# Minibinder mutations against DNA-3-methyladenine glycosylase II

The target is DNA-3-methyladenine glycosylase II from Actinomycetes.

Target sequence: MRVLLPYRDPFTHAPLWSALRAHTIAGLERHDPDTGAHTRVVNAAHGPALVTVVVRPEKRHVETHIVPAHPTDVGELTAIVRRWLDLDADPLAIDAALGRHPELASLVTLRPGLRRLGSVDGFETAVLTVLGQQVSLAAARTFGARLVAAYGPPVHGEFRAFPAPEVLADRSPEELRSAIGLTGARARTVHALAHAAADGLQLDADTEPAKFRAGVLALPGIGPWTADYLTVRVLGDPDAFPADDLVLRRALGVGKGSEAAALAEAWRPWRAYALFHLWTAEAF

Starting binder sequence: SESFKAYSKSVKSLMEKGKIKSQWEILFLMDQGNSGEDNDEEAEKIKNELYDALREYLKKLKAKQ

Co-folded model of the target and the binder:
Amino acid sequence: MRVLLPYRDPFTHAPLWSALRAHTIAGLERHDPDTGAHTRVVNAAHGPALVTVVVRPEKRHVETHIVPAHPTDVGELTAIVRRWLDLDADPLAIDAALGRHPELASLVTLRPGLRRLGSVDGFETAVLTVLGQQVSLAAARTFGARLVAAYGPPVHGEFRAFPAPEVLADRSPEELRSAIGLTGARARTVHALAHAAADGLQLDADTEPAKFRAGVLALPGIGPWTADYLTVRVLGDPDAFPADDLVLRRALGVGKGSEAAALAEAWRPWRAYALFHLWTAEAF
Amino acid sequence: SESFKAYSKSVKSLMEKGKIKSQWEILFLMDQGNSGEDNDEEAEKIKNELYDALREYLKKLKAKQ
């Protein structure tokens, strides 16, 4: 099923699409470098769907192809894609607000309508973030691919869905360690996260931010930076701001998260967009 | 922590071997230095040293492109 998802111009999409390409997990997703089409499995109410997204800048929409488990899921899947790719942003309002600040003005001019990378599923994003703690991106992608290969239900062709919390919760930490190649500590964190999610820990985009943060922070092996990073990725909060982030502190020329937070007060209510500008500028 | 020390050593090895190929990978490695956050002065020093090394590596990577 083909759906056209409109967005407001401007949209600097290249950083977002290059991030999708760079973080691709084999089995879960595939990126076509020739067309810019990104395909991935998305879990929905009646089962996993296959979703392909291609940005059409001249038409001001994301062309979305959905193979849903059931046609009634198309509305939910559309909403997930809009949050995932930040398509509902008001870029003129955000850029006008951030562009007033000398430290951000050139970044906003260079990348007008920069978007925040969201998430299609809070549990998946939380698990994949844990798998990426203190390893290379190549290793993180390998661990994600192994997890999906071992525990992901098949969907279409080579594609597998990300496993439900209950599936991972039924595995011992030792099982997870062996199948994925994790340290014992990371395996215990994944196991604890899966159990908490299976027992009702809310990880969806609608979770109250303080509740979300407290819930993930309570888990072994998830510290304040990881909890704040998950709020940025999972909750659509345009003002989420992980003040202790080292890349952020170095970009601002400050030594402490409290100093970064104080500088960033002026960027309210768009601090997450300021964050993505600073992160993107560091890499590019 | 022991995990962070192992991470720092692994990242330095990847840089020495030229195994880091993209700007996204460098940003990812910079961000992963935030994991296991504590206010230990030694941990903070190592995080900053790793960031500086990755930033120099990034300059070299961009120069090749």

All structures and effects on binding are computed rather than measured, with each outcome reflecting how a structure prediction model rates the interface.

## Helix 3 and the middle of helix 2

Y51F, in binder helix 3, is predicted to be neutral, so Y51 stays. The tyrosine lies against target V247, R250 and E282 and hydrogen-bonds to E282. Phenylalanine keeps these neighbours and adds L246, but cannot make the bond. Binder N34 also loses its hydrogen bond to target D245. The ring seems to matter more here than the hydroxyl.

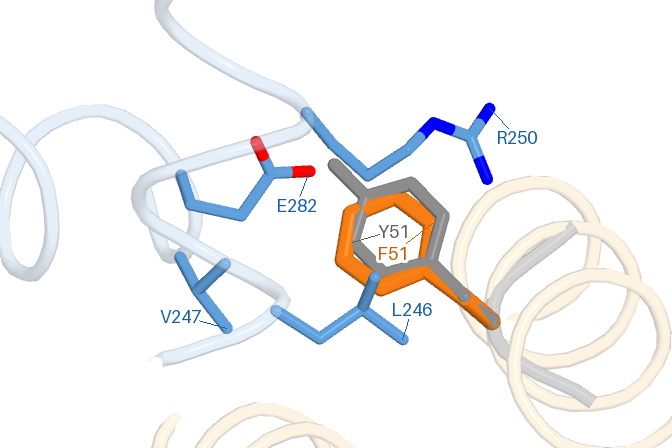
Y51F beside target L246, V247, R250 and E282, with the old side chain gray, the new one orange and target residues blue. Throughout, dashed lines are the polar contacts of just the one model drawn; a bond that most other predictions lack is treated as absent in the text.

With D31L, in helix 2, predicted affinity is higher. The aspartate touches target W225 but holds its negative charge near that of target D245. Leucine keeps the W225 contact and reaches V247 and W279. Although a few contacts shift elsewhere, the likely gain comes from removing repulsion and filling a hydrophobic patch. D31L is carried forward.

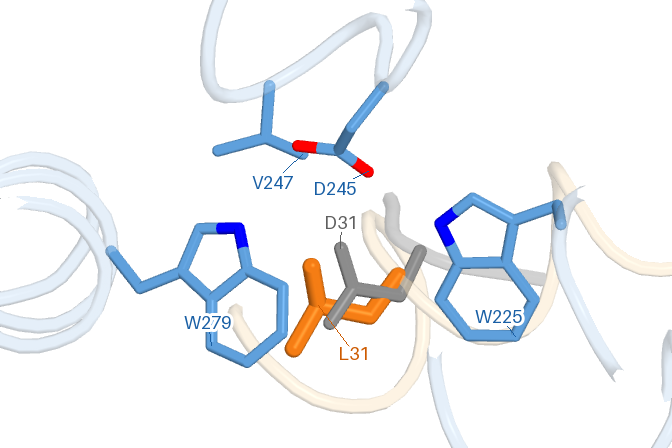
D31L among target W225, D245, V247 and W279.

L58Y, in helix 3, is inferior by the score to the best design so far. Both side chains rest against target A283, and tyrosine adds a hydrogen bond to its backbone. However, binder K62 loses its hold on target F284, suggesting that the larger ring costs its neighbour more than the new bond returns. L58 is retained.

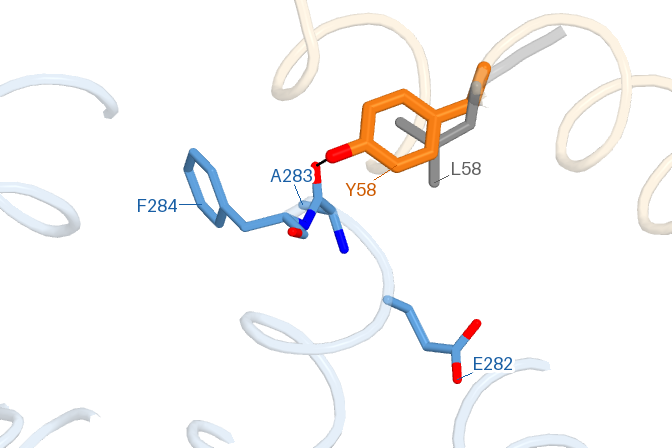
L58Y near target E282, A283 and F284.

## Helix 2 at the target's Q134 loop

Q32D is predicted to be strongly deleterious and is dropped. The glutamine sits against target G132 and W225 and hydrogen-bonds to the backbone of T129 and G132, while its own backbone bonds to that of target Q134. The variant cannot be placed reliably, so its contacts are unknown. Aspartate is shorter, charged and unable to donate side-chain hydrogen bonds, any of which could explain the loss.

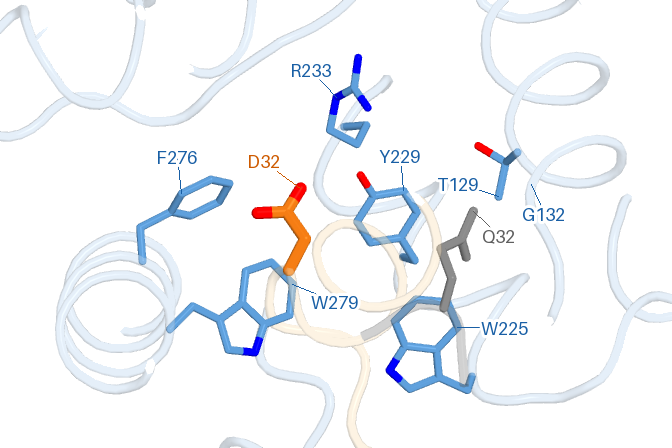
Q32D laid onto the earlier design's pose, with target T129, G132, W225 and nearby residues.

Predicted affinity is much lower with S35N, so S35 remains. The serine fits against target Q133 and W225, hydrogen-bonds to the Q134 backbone and uses its own backbone to bond to T226. The asparagine design yields no trustworthy binding arrangement. Its longer amide may be unable to reproduce the geometry of the small hydroxyl.

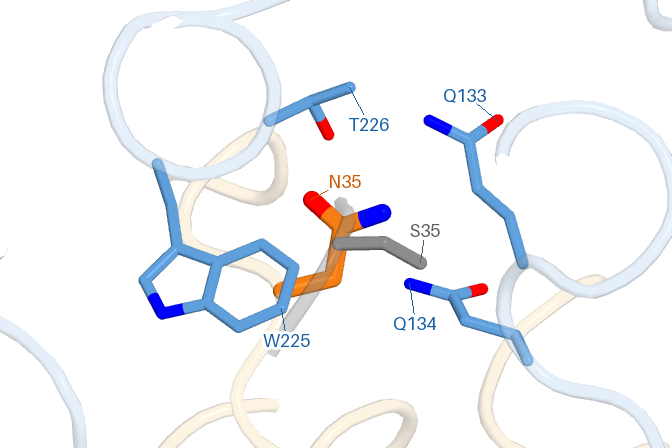
S35N with target Q133, Q134, W225 and T226.

The F28G/S35L design is far inferior by the score, and neither mutation is kept. Binder F28 covers target H23, G132, S136 and L137, whereas glycine makes no lasting contact and may loosen the helix. Binder L35 meets target T129, Q133, T226 and Y229 and bonds to Q134 through its own backbone, but binder positions 31, 32 and 35 all lose touch with target W225. The cost cannot be divided between the mutations.

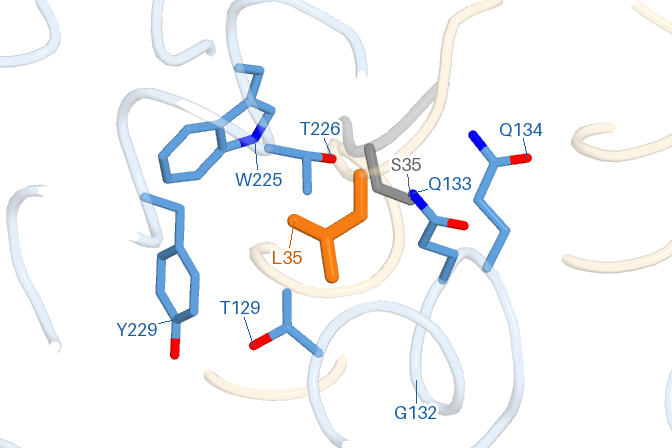
S35L near target T129, Q133, Q134, W225, T226 and Y229.

## The flanks of helix 2

W24E is predicted to be beneficial. The tryptophan, early in helix 2, leans on target A19, A22 and F284. Glutamate gives up A19, keeps the others and hydrogen-bonds to target S18. A smaller, polar side chain that accepts a bond from the serine hydroxyl appears to suit this site better. W24E joins D31L in the best design so far.

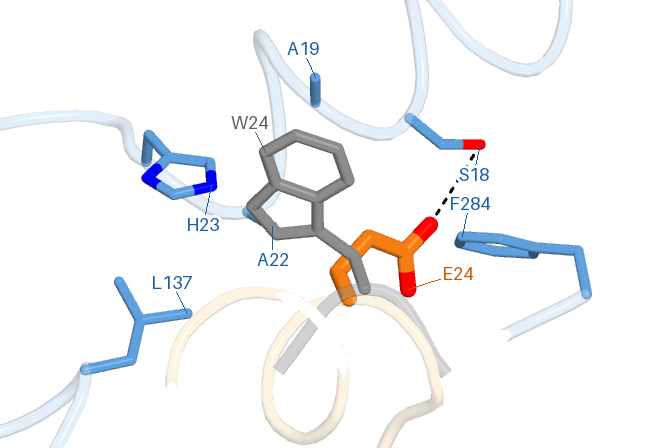
W24E beside target S18, A19, A22 and F284.

G33M leaves predicted affinity about the same, and the design is not adopted. Glycine only grazes target Q134, while methionine reaches the hydrophobic target L246. Binder L29 and N34 gain contact with target S136 and D245, respectively, but binder Q32 parts from target W225. These changes may offset one another.

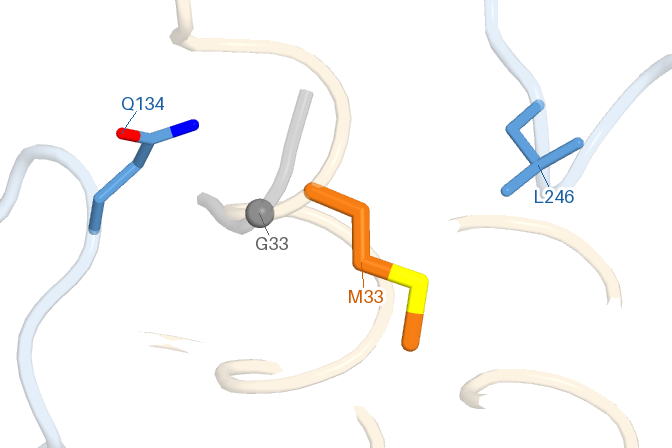
G33M with target Q134 and L246.

For Q23P, predicted affinity is far lower. Glutamine hydrogen-bonds to the backbone of target A283 and touches F284. Proline touches both without making the bond, and the binder shifts on the target. The missing donor or proline's constraint on the backbone could be responsible. Q23 stays.

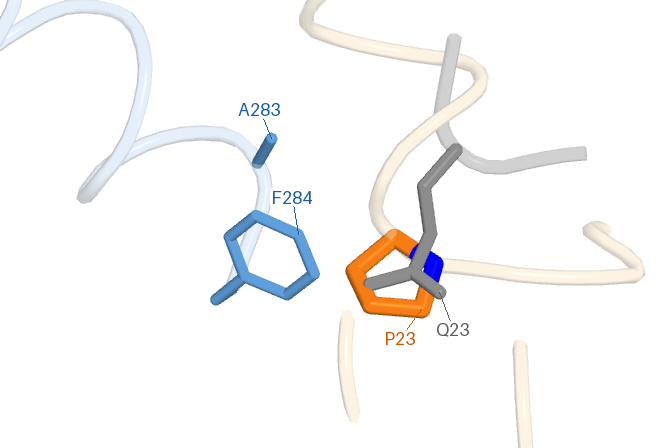
Q23P next to target A283 and F284.

L29N is far inferior by the score and is set aside. Leucine only skims target V135 and S136, and asparagine skims V135 alone, yet the binder changes position. Such light contacts do not explain so large an effect. Asparagine's weaker tendency to form helices may contribute.

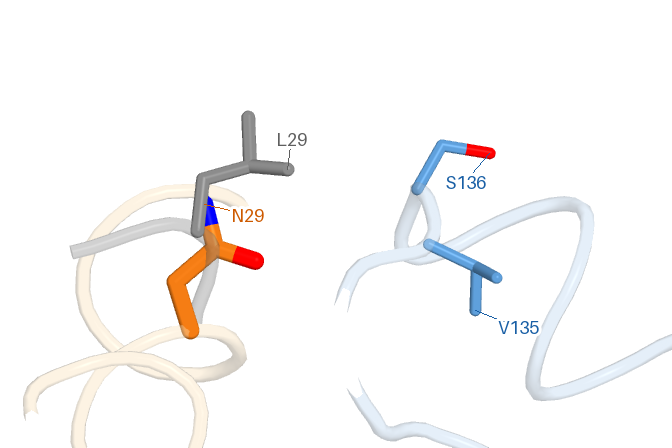
L29N near target V135 and S136.

## The surfaces around target L137 and R249

F28S is predicted to be deleterious. In the best design so far, the ring spans target H23, G132, S136, L137 and A140, of which serine reaches only L137. Binder L29 and K47 pick up contacts with target S136 and L246, respectively, but these apparently cannot replace the broad nonpolar surface. F28 is kept.

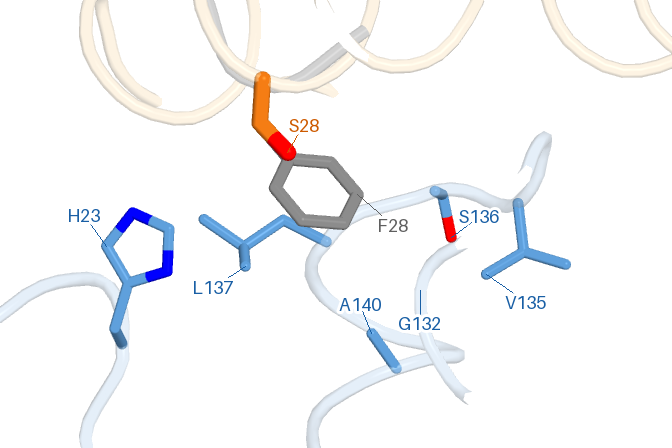
F28S among target H23, G132, S136, L137 and A140.

E44Q, in helix 3, gives lower predicted affinity and is not kept. Glutamate forms a salt bridge with target R249, which becomes a hydrogen bond with glutamine. Because the side chains are nearly the same size and no other contacts change, the negative charge is probably what counts.

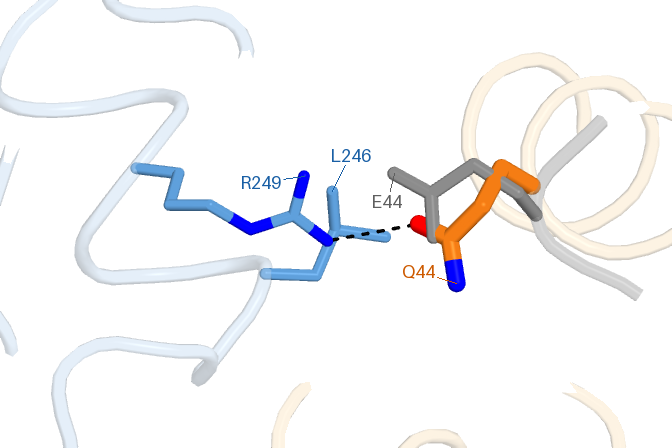
E44Q with target L246 and R249.

Back in helix 2, L29M is inferior by the score. Methionine trades leucine's faint contact with target V135 and S136 for an equally faint one with L137. Some packing is gained elsewhere, but binder Y51 loses its hydrogen bond to target E282, and binder R55 approaches the like-charged target R250. Taken with L29N, this suggests that leucine helps indirectly, perhaps by positioning the helices. L29 stays.

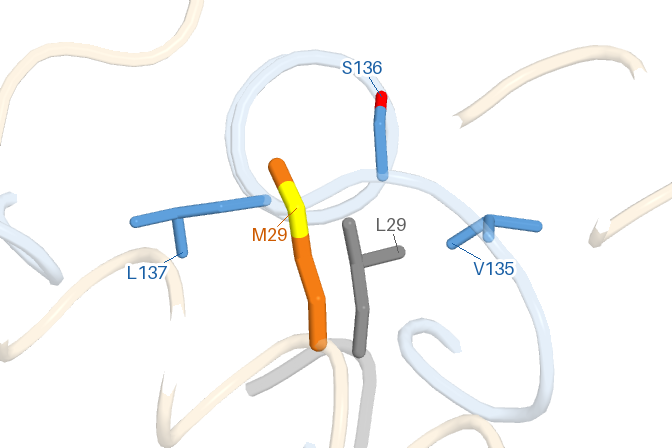
L29M beside target V135, S136 and L137.

Together, F28V/K62M are predicted to be strongly deleterious, and both are dropped. Valine retains only target H23 and L137 from the ring's footprint. In helix 3, methionine loses the lysine's packing and hydrogen bond with target F284. Binder Q23 and E24 also let go of target A283 and F284, respectively. Both regions seem weakened, but neither mutation is tested alone.

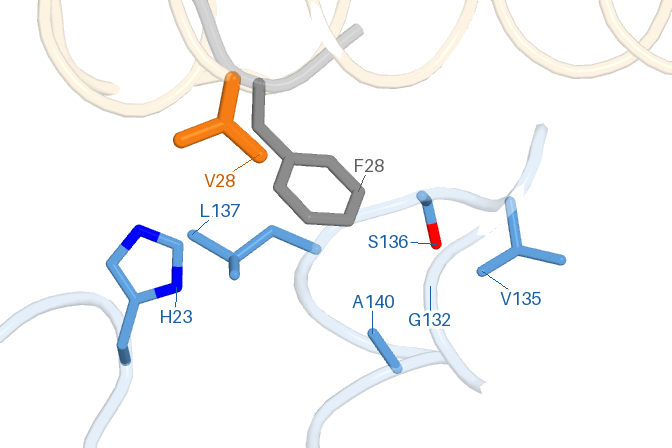
F28V among target H23, G132, S136, L137 and A140.

## Helices 1 and 2 near target Q134 and L246

F4I/G33M is superior by the score to the best design so far, and both mutations are kept. In helix 1, isoleucine just brushes target Q134, as phenylalanine does. Binder M33 again reaches target L246, with the same surrounding changes as before. Since G33M alone is predicted to be neutral, F4I appears to make the difference, by itself or in combination, though the contacts do not show how.

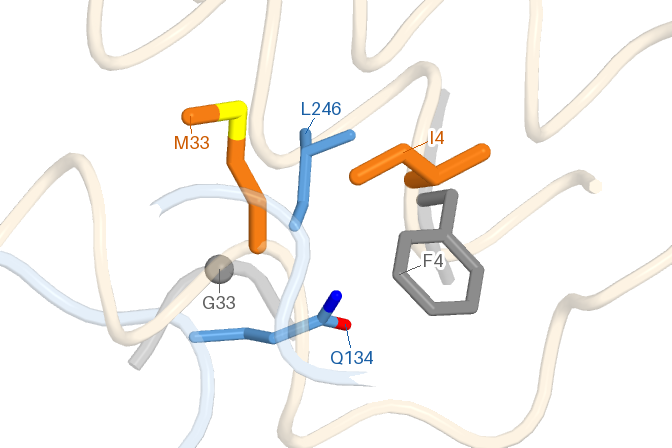
F4I and G33M with target Q134 and L246.

## The interface as a whole

The best design overall carries F4I/W24E/D31L/G33M. Its predicted affinity is much higher than that of the starting binder, and its interface is modelled with confidence.

Final binder sequence: SESIKAYSKSVKSLMEKGKIKSQEEILFLMLQMNSGEDNDEEAEKIKNELYDALREYLKKLKAKQ

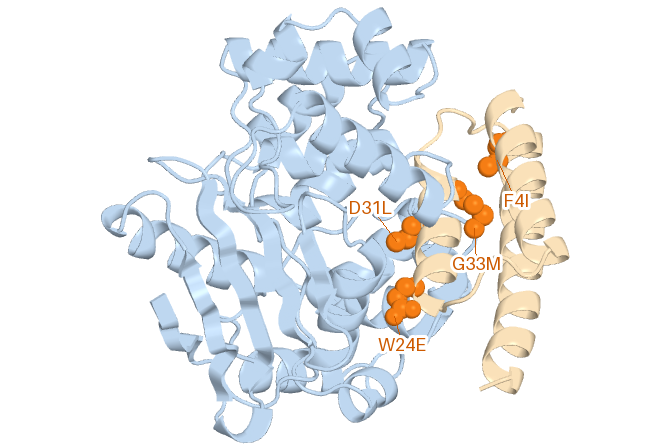
The whole final complex, with the target pale blue, the binder pale orange and side chains that differ from the start as orange spheres.

The predictions favor an interface centred on binder helix 2, with a broad aromatic ring at position 28 near target H23 and L137, and leucine at 31 against target W225, V247 and W279. Binder Q23, Q32 and S35 supply hydrogen bonds to the target backbone, while glutamate at 24 pairs with target S18. Leucine is preferred at binder position 29, and I4 with M33 is favored as a pair.

Along helix 3, the predictions favor a negative charge at position 44 facing target R249 and leucine over tyrosine at 58, and they accept either tyrosine or phenylalanine at 51. Binder D52 and R55 form modelled salt bridges with target R250 and E282, and binder K62 holds target F284, though their individual contributions are untested.

The predictions disfavor an acid at binder position 31 beside target D245, a smaller side chain at 28, a larger one at 35, and replacements at 23 or 32 that can no longer donate hydrogen bonds to the target backbone.